# Reading an antibody interface with a HicB-like antitoxin

Our target is a HicB-like antitoxin domain-containing protein from Eubacteriales, with this sequence: MKFIYPAVFSKTDDGSYQGYFPDLECCYAKGDTLEDAVDDANEAAYNWISLELSEEDCSLPSVSDISDMNLKEGDIVRNISVNIRFYEGWDE

Our binder is an antibody Fv, which starts out as: VH: QVQLQQSGPRLVRPSQTLSLTCAISGDSITKGLLAWSWIRQSPSRGLEWLGRTWYNIGWINDYAVSVKSRITVNPDTSRNQFTLQLNSVTPEDTALYYCARLTIVRVAFSIWGQGTLVTVSS VL: QSALTQPASVSGSPGQSITISCTGTSSDVGIIKYVSWYQQHPDKAPKVLLYEATKRSRGVSSRFSGSKSGNTASLTISGLQAEDQADYHCSSILSSSSIVFGGGTKLTVL

This is the structural model for those sequences.
Amino acid sequence: MKFIYPAVFSKTDDGSYQGYFPDLECCYAKGDTLEDAVDDANEAAYNWISLELSEEDCSLPSVSDISDMNLKEGDIVRNISVNIRFYEGWDE
Amino acid sequence: QVQLQQSGPRLVRPSQTLSLTCAISGDSITKGLLAWSWIRQSPSRGLEWLGRTWYNIGWINDYAVSVKSRITVNPDTSRNQFTLQLNSVTPEDTALYYCARLTIVRVAFSIWGQGTLVTVSS
Amino acid sequence: QSALTQPASVSGSPGQSITISCTGTSSDVGIIKYVSWYQQHPDKAPKVLLYEATKRSRGVSSRFSGSKSGNTASLTISGLQAEDQADYHCSSILSSSSIVFGGGTKLTVL
Repeated sequence: MKFIYPAVFSKTDDGSYQGYFPDLECCYAKGDTLEDAVDDANEAAYNWISLELSEEDCSLPSVSDISDMNLKEGDIVRNISVNIRFYEGWDE
Repeated sequence: QVQLQQSGPRLVRPSQTLSLTCAISGDSITKGLLAWSWIRQSPSRGLEWLGRTWYNIGWINDYAVSVKSRITVNPDTSRNQFTLQLNSVTPEDTALYYCARLTIVRVAFSIWGQGTLVTVSS
Repeated sequence: QSALTQPASVSGSPGQSITISCTGTSSDVGIIKYVSWYQQHPDKAPKVLLYEATKRSRGVSSRFSGSKSGNTASLTISGLQAEDQADYHCSSILSSSSIVFGGGTKLTVL
């Protein structure tokens, strides 16, 4: 099953990138380039979602609309796609 | 705390459309891995799953074969609610109607509405 | 006919154990793996007791337990109490992703 969440990236003072997910609490990413930060965001989101699925009432947060985000000048938004398999027969 | 609150008419004439609403509090209708379902109960058929709506990269609807030609389940994200429409009702559609939240990964109806008894009669 | 079969009624005395069966009647061999169990008192909505055949939902007494063997899931209630008198339903998901319920079992506490 595929999940898509927006991540917000900003350039830090040392020229590297940091990112966060408005909808995934305490899910952060970083990298020396934007590409590296995006790759890190994919891994961070995968791990975040996998941990959430360990709970009894496993559900995932709703996806925010970009118009509802408090973006600063220079912020870069990317949609992060995560693939997770549950069990055979349910939504291949 | 998650709650489901049902509303709608209790009496419907044969051949008309049965319409019920389920309002969600404490959850968002677009949360992943949750399905928003309609189930009815009658003495002759017991509990009967009618259908669901759920969000995964768009809205997905699934309906029981027995009612597929007559049923629509509609989400309303702005009001955080979902509706049942069952067309061309007959007295055999007389039942106690429930909305319920399915936790998809666990395949369990974890939260149920209070129930609405709908009578289909002239 | 439902793809899940339950006995119409069972009875027991306070303090005893009773078992309610839920047997798959279709060729869908995965049906018992995802059985959930519900308790329903008169004039009330069903309440989930167990999911995935054997796992207790949060806040459910350890007197309720589940097992599976072959094509049958079972709910066992130990230390039977007067308030356990209710209807009990099993449910699962078919390979078509449709949901099915058993016919229900009326438990009488003598």

The site has three parts: a target strand from Met1 to Ile4, a helix end and loop from Leu53 to Ser62, and a loop carrying the aromatic Phe86, Tyr87 and Trp90. Binder residues are marked HC or LC, for heavy or light chain, and unmarked residues belong to the target. Numbering runs sequentially along each chain, without an antibody scheme.

Every structure and binding effect here is computed, and none is measured in a laboratory. We compare each variant with the running best, initially the starting design.

## Tyrosine in place of HC Leu33, aspartate in place of HC Ser110

With these two mutations, predicted binding is greatly reduced. HC Leu33, in CDR-H1, nestles against the target's hydrophobic Phe3, Leu60 and Phe86, while HC Ser110, in CDR-H3, has no steady partner. The variant cannot be placed reliably on the target, and this pair alone cannot tell us which mutation is responsible.

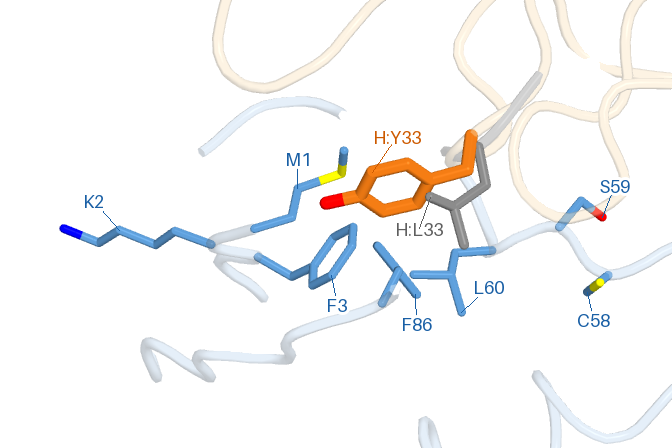
Tyrosine (orange) in place of HC Leu33 (gray), overlaid on the earlier pose, with target residues including Phe3, Leu60 and Phe86 in blue. Throughout, dashed lines are the polar contacts of just the one model drawn; the description keeps to bonds found in a majority of the models.

## Glutamate in place of HC Asn56, lysine in place of LC Arg58

This pair leaves predicted binding essentially unchanged, so we keep the starting design. HC Glu56, in CDR-H2, retains the contact with Met1 and the hydrogen bond to the Lys2 backbone, and also rests against Lys2. LC Lys58, in CDR-L2, still bonds to target Glu56 through its own backbone. Contacts elsewhere with Pro61 and Cys58 drop away at no evident net cost.

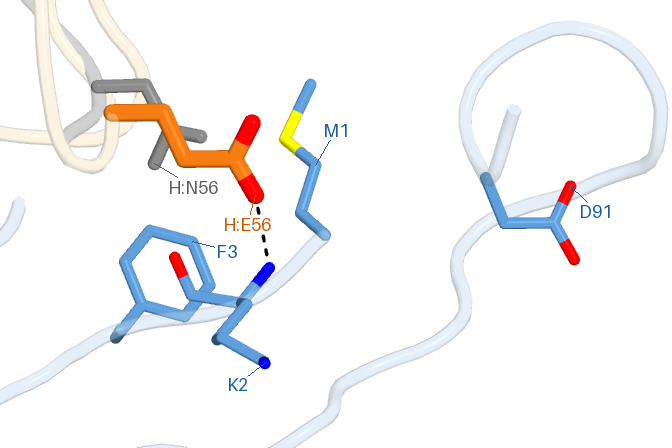
Glutamate in place of HC Asn56, with target Met1, Lys2 and Phe3.

## Aspartate in place of HC Ser110

On its own, this mutation sharply reduces predicted binding. It is therefore enough to account for the first variant's loss, leaving the tyrosine's effect unknown. The serine has no lasting contact and the variant has no dependable pose, so we can only infer a cause: perhaps repulsion from nearby target Asp57.

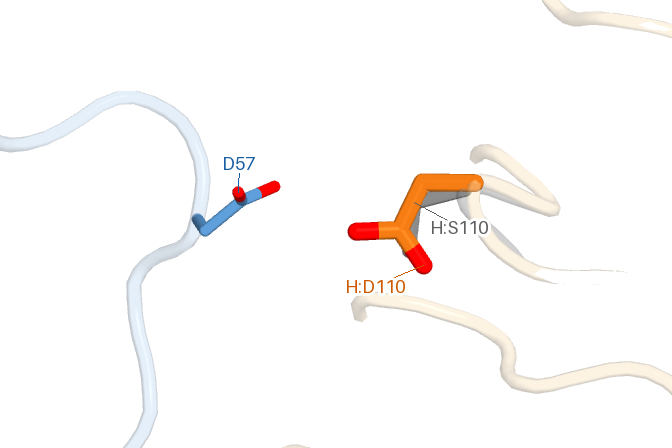
Aspartate in place of HC Ser110, overlaid on the earlier pose with target Asp57.

## Leucine in place of HC Arg101

Predicted binding is strongly reduced by this CDR-H3 mutation. The arginine only grazes Asp57, yet with leucine no convincing complex emerges. Its positive charge may complement the acidic target loop, or the side chain may support the shape of CDR-H3.

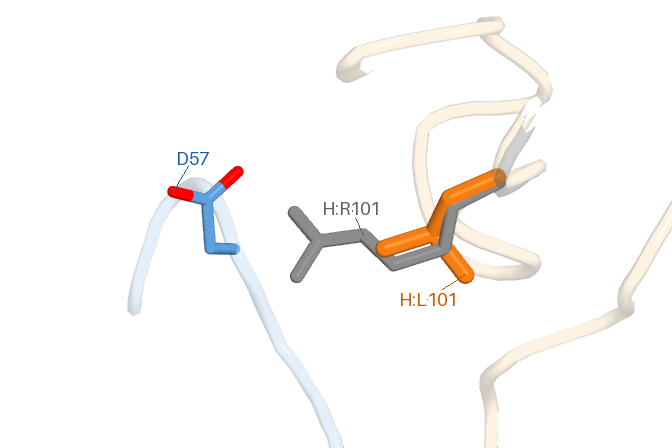
Leucine in place of HC Arg101, overlaid on the earlier pose with target Asp57.

## Histidine in place of HC Leu34

Here we get a large reduction in predicted binding. The leucine, in CDR-H1, lies against Ser59, whereas the histidine variant's placement is uncertain. A rigid, more polar ring may fit poorly in a space that accommodates leucine.

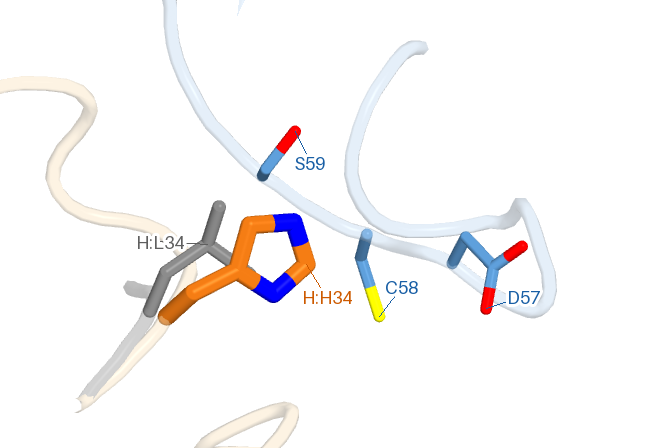
Histidine in place of HC Leu34, overlaid on the earlier pose with target Asp57, Cys58 and Ser59.

## Phenylalanine in place of HC Lys31

This mutation greatly reduces predicted binding. The CDR-H1 lysine lies along Leu60 and Pro61, and its backbone bonds to Ser62. With no trustworthy pose for the variant, we can only suggest that a bulky ring disturbs the close pairing of these two loops, or that the lost charge matters.

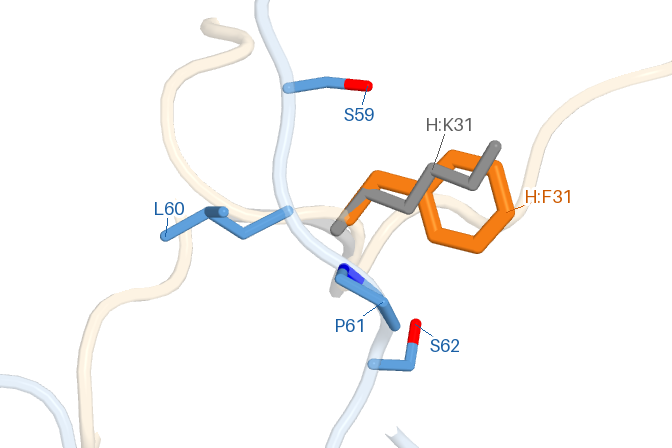
Phenylalanine in place of HC Lys31, overlaid on the earlier pose with target Ser59 through Ser62.

## Proline in place of HC Ile104, asparagine in place of LC Ser97

Together, these mutations reduce predicted binding. HC Ile104, in CDR-H3, leans on Trp90, and LC Ser97, in CDR-L3, just brushes Gly89. The new contacts cannot be assigned with confidence. Proline could distort the HC loop, but neither mutation is tested alone.

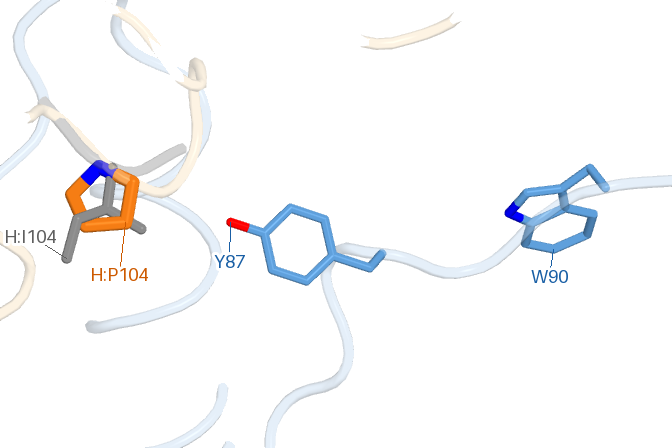
Proline in place of HC Ile104, with target Tyr87 and Trp90.

## Arginine in place of LC Gly30

Predicted binding is greatly improved, and this variant becomes the running best. Where glycine makes no steady contact, arginine reaches out from CDR-L1, hydrogen-bonds to the Gly89 backbone and lies against Gly89 and Trp90. Its long side chain and hydrogen-donating tip plausibly suit a loop offering both an aromatic surface and exposed backbone.

Nearby, LC Tyr34 gains a bond to the Glu88 backbone, and LC Ile93 meets Tyr87. Farther away, HC Asn56 shifts its packing from Met1 to Phe3, and HC Lys31 gives up its packing against Leu60 and Pro61.

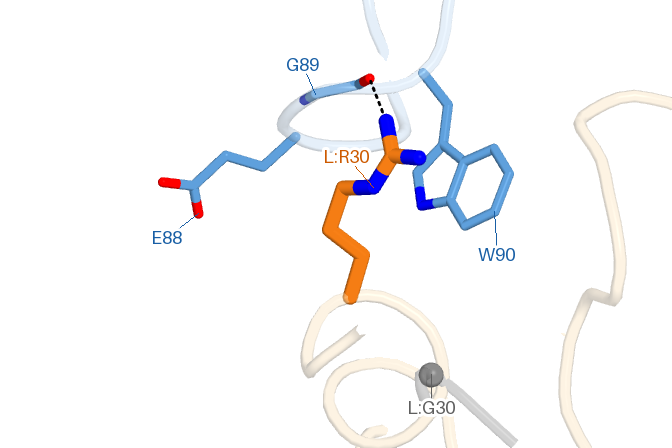
Arginine in place of LC Gly30, with target Glu88, Gly89 and Trp90.

## Lysine in place of HC Ala108, leucine in place of LC Ile93

The pair improves predicted binding, and we carry both mutations forward. In CDR-H3, the alanine has no regular partner, but lysine forms salt bridges with target Glu56 and Asp57. HC Arg106 also gains a bond to the Glu56 backbone. In CDR-L3, leucine covers Tyr87 and Trp90 as isoleucine does. Charge pairing looks the likelier explanation, although we cannot separate the two contributions.

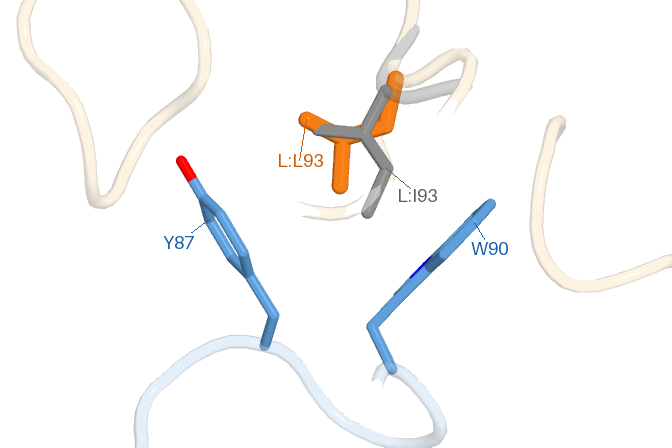
Leucine in place of LC Ile93, with target Tyr87 and Trp90.

## Asparagine in place of LC Ser95

Predicted binding stays about the same, and we retain serine. Either residue merely skims Trp90, suggesting that this CDR-L3 position is too peripheral for a modest polar swap to matter.

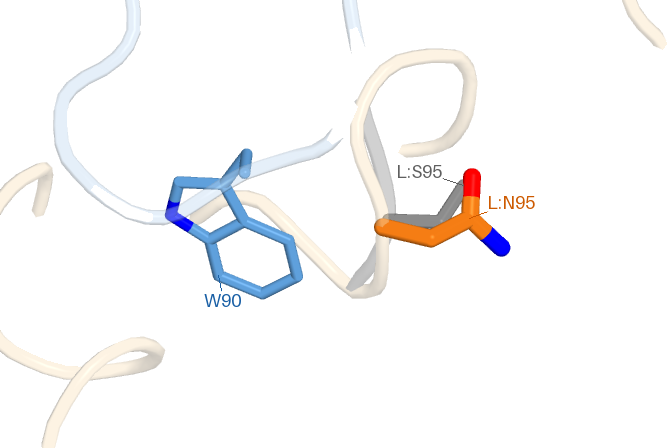
Asparagine in place of LC Ser95, with target Trp90.

## Serine in place of LC Arg58

With serine, predicted binding is improved, giving us a new running best. The backbone hydrogen bond to target Glu56 persists, as it does with arginine or lysine here. Elsewhere, HC Ser28 loses its bond to Ser62. These contacts do not explain the gain.

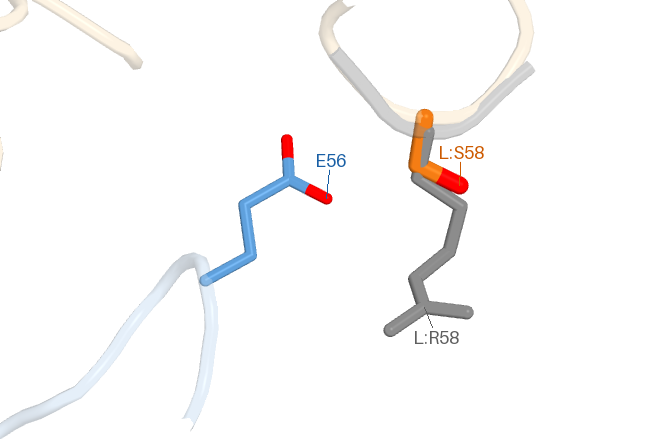
Serine in place of LC Arg58, with target Glu56.

## Glycine in place of LC Arg30

Returning to glycine reduces predicted binding, so arginine stays. The bond to the Gly89 backbone disappears, along with the packing against Gly89 and Trp90. We have now seen arginine favored over glycine in two different backgrounds.

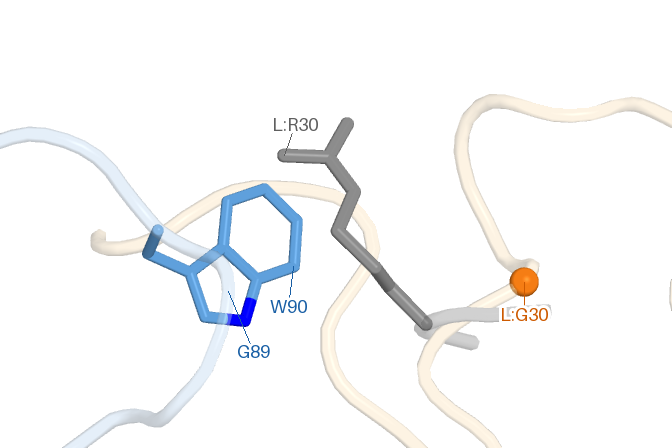
Glycine in place of LC Arg30, with target Gly89 and Trp90.

## Tryptophan in place of HC Arg106

Predicted binding is reduced in this variant. The CDR-H3 arginine bonds to the backbone of Leu53, Ser54, Glu55 and Glu56, where the target's helix gives way to a loop. Tryptophan keeps the bonds to Glu55 and Glu56 but loses those to the helix. It adds packing against Glu56, and HC Leu33 reaches Leu53, apparently without making up the difference. Arginine probably suits the exposed carbonyls at a helix end better.

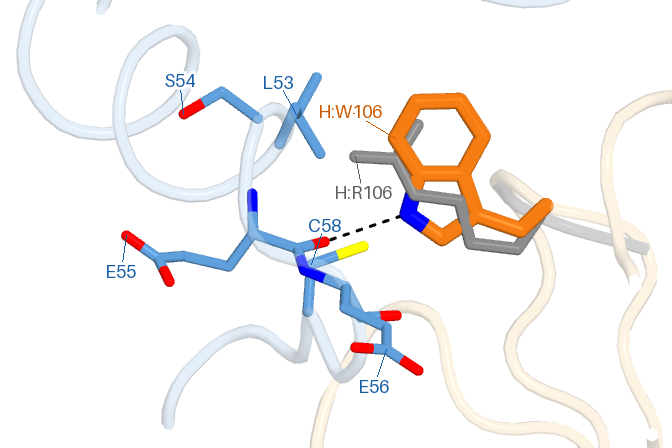
Tryptophan in place of HC Arg106, with target Leu53 through Glu56 and Cys58.

## Asparagine in place of HC Thr103

This CDR-H3 mutation reduces predicted binding. Threonine fits against Asp57 and Cys58, and asparagine trades that fit for a hydrogen bond to the Cys58 backbone. HC Leu33 also picks up contacts with Leu53, Cys58 and Ser59. The new bond may not repay the lost packing and the cost of stripping water from an amide.

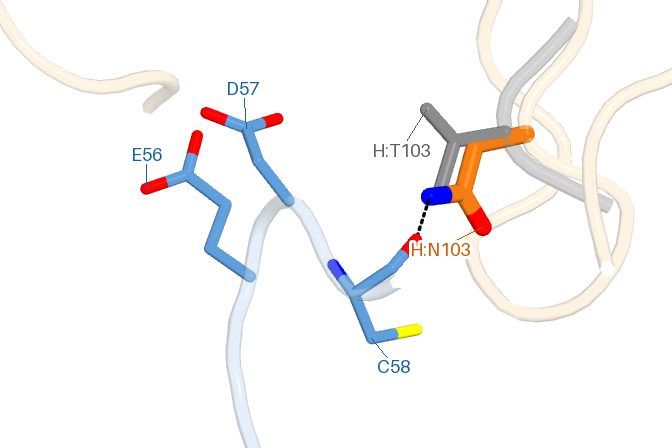
Asparagine in place of HC Thr103, with target Glu56, Asp57 and Cys58.

## Tryptophan in place of HC Ile104, arginine in place of LC Ser58

Predicted binding is greatly reduced by this pair. In the running best, HC Ile104 touches Phe86 and bonds through its backbone to Tyr87. Tryptophan preserves both and spreads onto Met1 and Tyr87, while LC Arg58 keeps the backbone bond to target Glu56. Elsewhere, HC Thr30 loses its backbone bond to Ser62.

The arginine undoes a favorable mutation, so it probably explains some of the loss. The larger ring may add strain, but no variant isolates it.

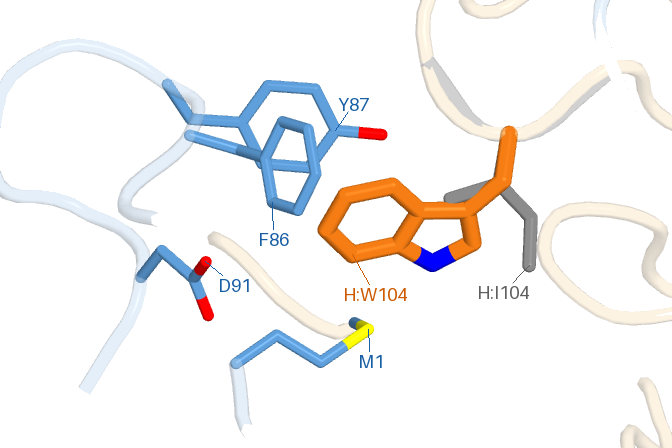
Tryptophan in place of HC Ile104, with target Met1, Phe86 and Tyr87.

## The overall best, and what this target wants

The best design carries arginine in place of LC Gly30, lysine in place of HC Ala108, leucine in place of LC Ile93 and serine in place of LC Arg58. Its predicted binding is greatly improved over the start, and its interface is modelled with confidence.

Here is its sequence: VH: QVQLQQSGPRLVRPSQTLSLTCAISGDSITKGLLAWSWIRQSPSRGLEWLGRTWYNIGWINDYAVSVKSRITVNPDTSRNQFTLQLNSVTPEDTALYYCARLTIVRVKFSIWGQGTLVTVSS VL: QSALTQPASVSGSPGQSITISCTGTSSDVRIIKYVSWYQQHPDKAPKVLLYEATKRSSGVSSRFSGSKSGNTASLTISGLQAEDQADYHCSSLLSSSSIVFGGGTKLTVL

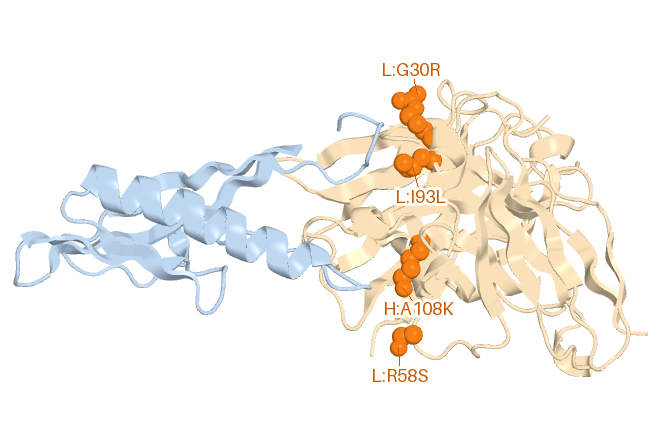
The whole final complex, with the target in pale blue, the binder in pale orange and side chains that differ from the start as orange spheres.

Around the target's acidic loop and helix end, the predictions favor a positively charged CDR-H3: HC Arg101 near Asp57, HC Arg106 bonding to backbone, and HC Lys108, tested only alongside LC Leu93, pairing with Glu56 and Asp57. That preference is local, since serine outranks arginine at LC position 58.

At the aromatic loop, they favor the reach of LC Arg30, with hydrophobic support from LC Tyr34, LC Leu93, HC Ile104 and HC Val105. From Ser59 to Ser62, the modelled interface uses CDR-H1 backbone bonds and the aliphatic HC Leu33 and HC Leu34. HC Trp54, HC Asn56 and HC Ile57 cover the target's opening strand.

The predictions argue against aspartate at HC position 110, the aromatic rings tried at HC positions 31, 34 and 106, and asparagine at HC position 103. They favor side chains matched to the local shape and charge, which a bigger ring or an added hydrogen bond does not guarantee.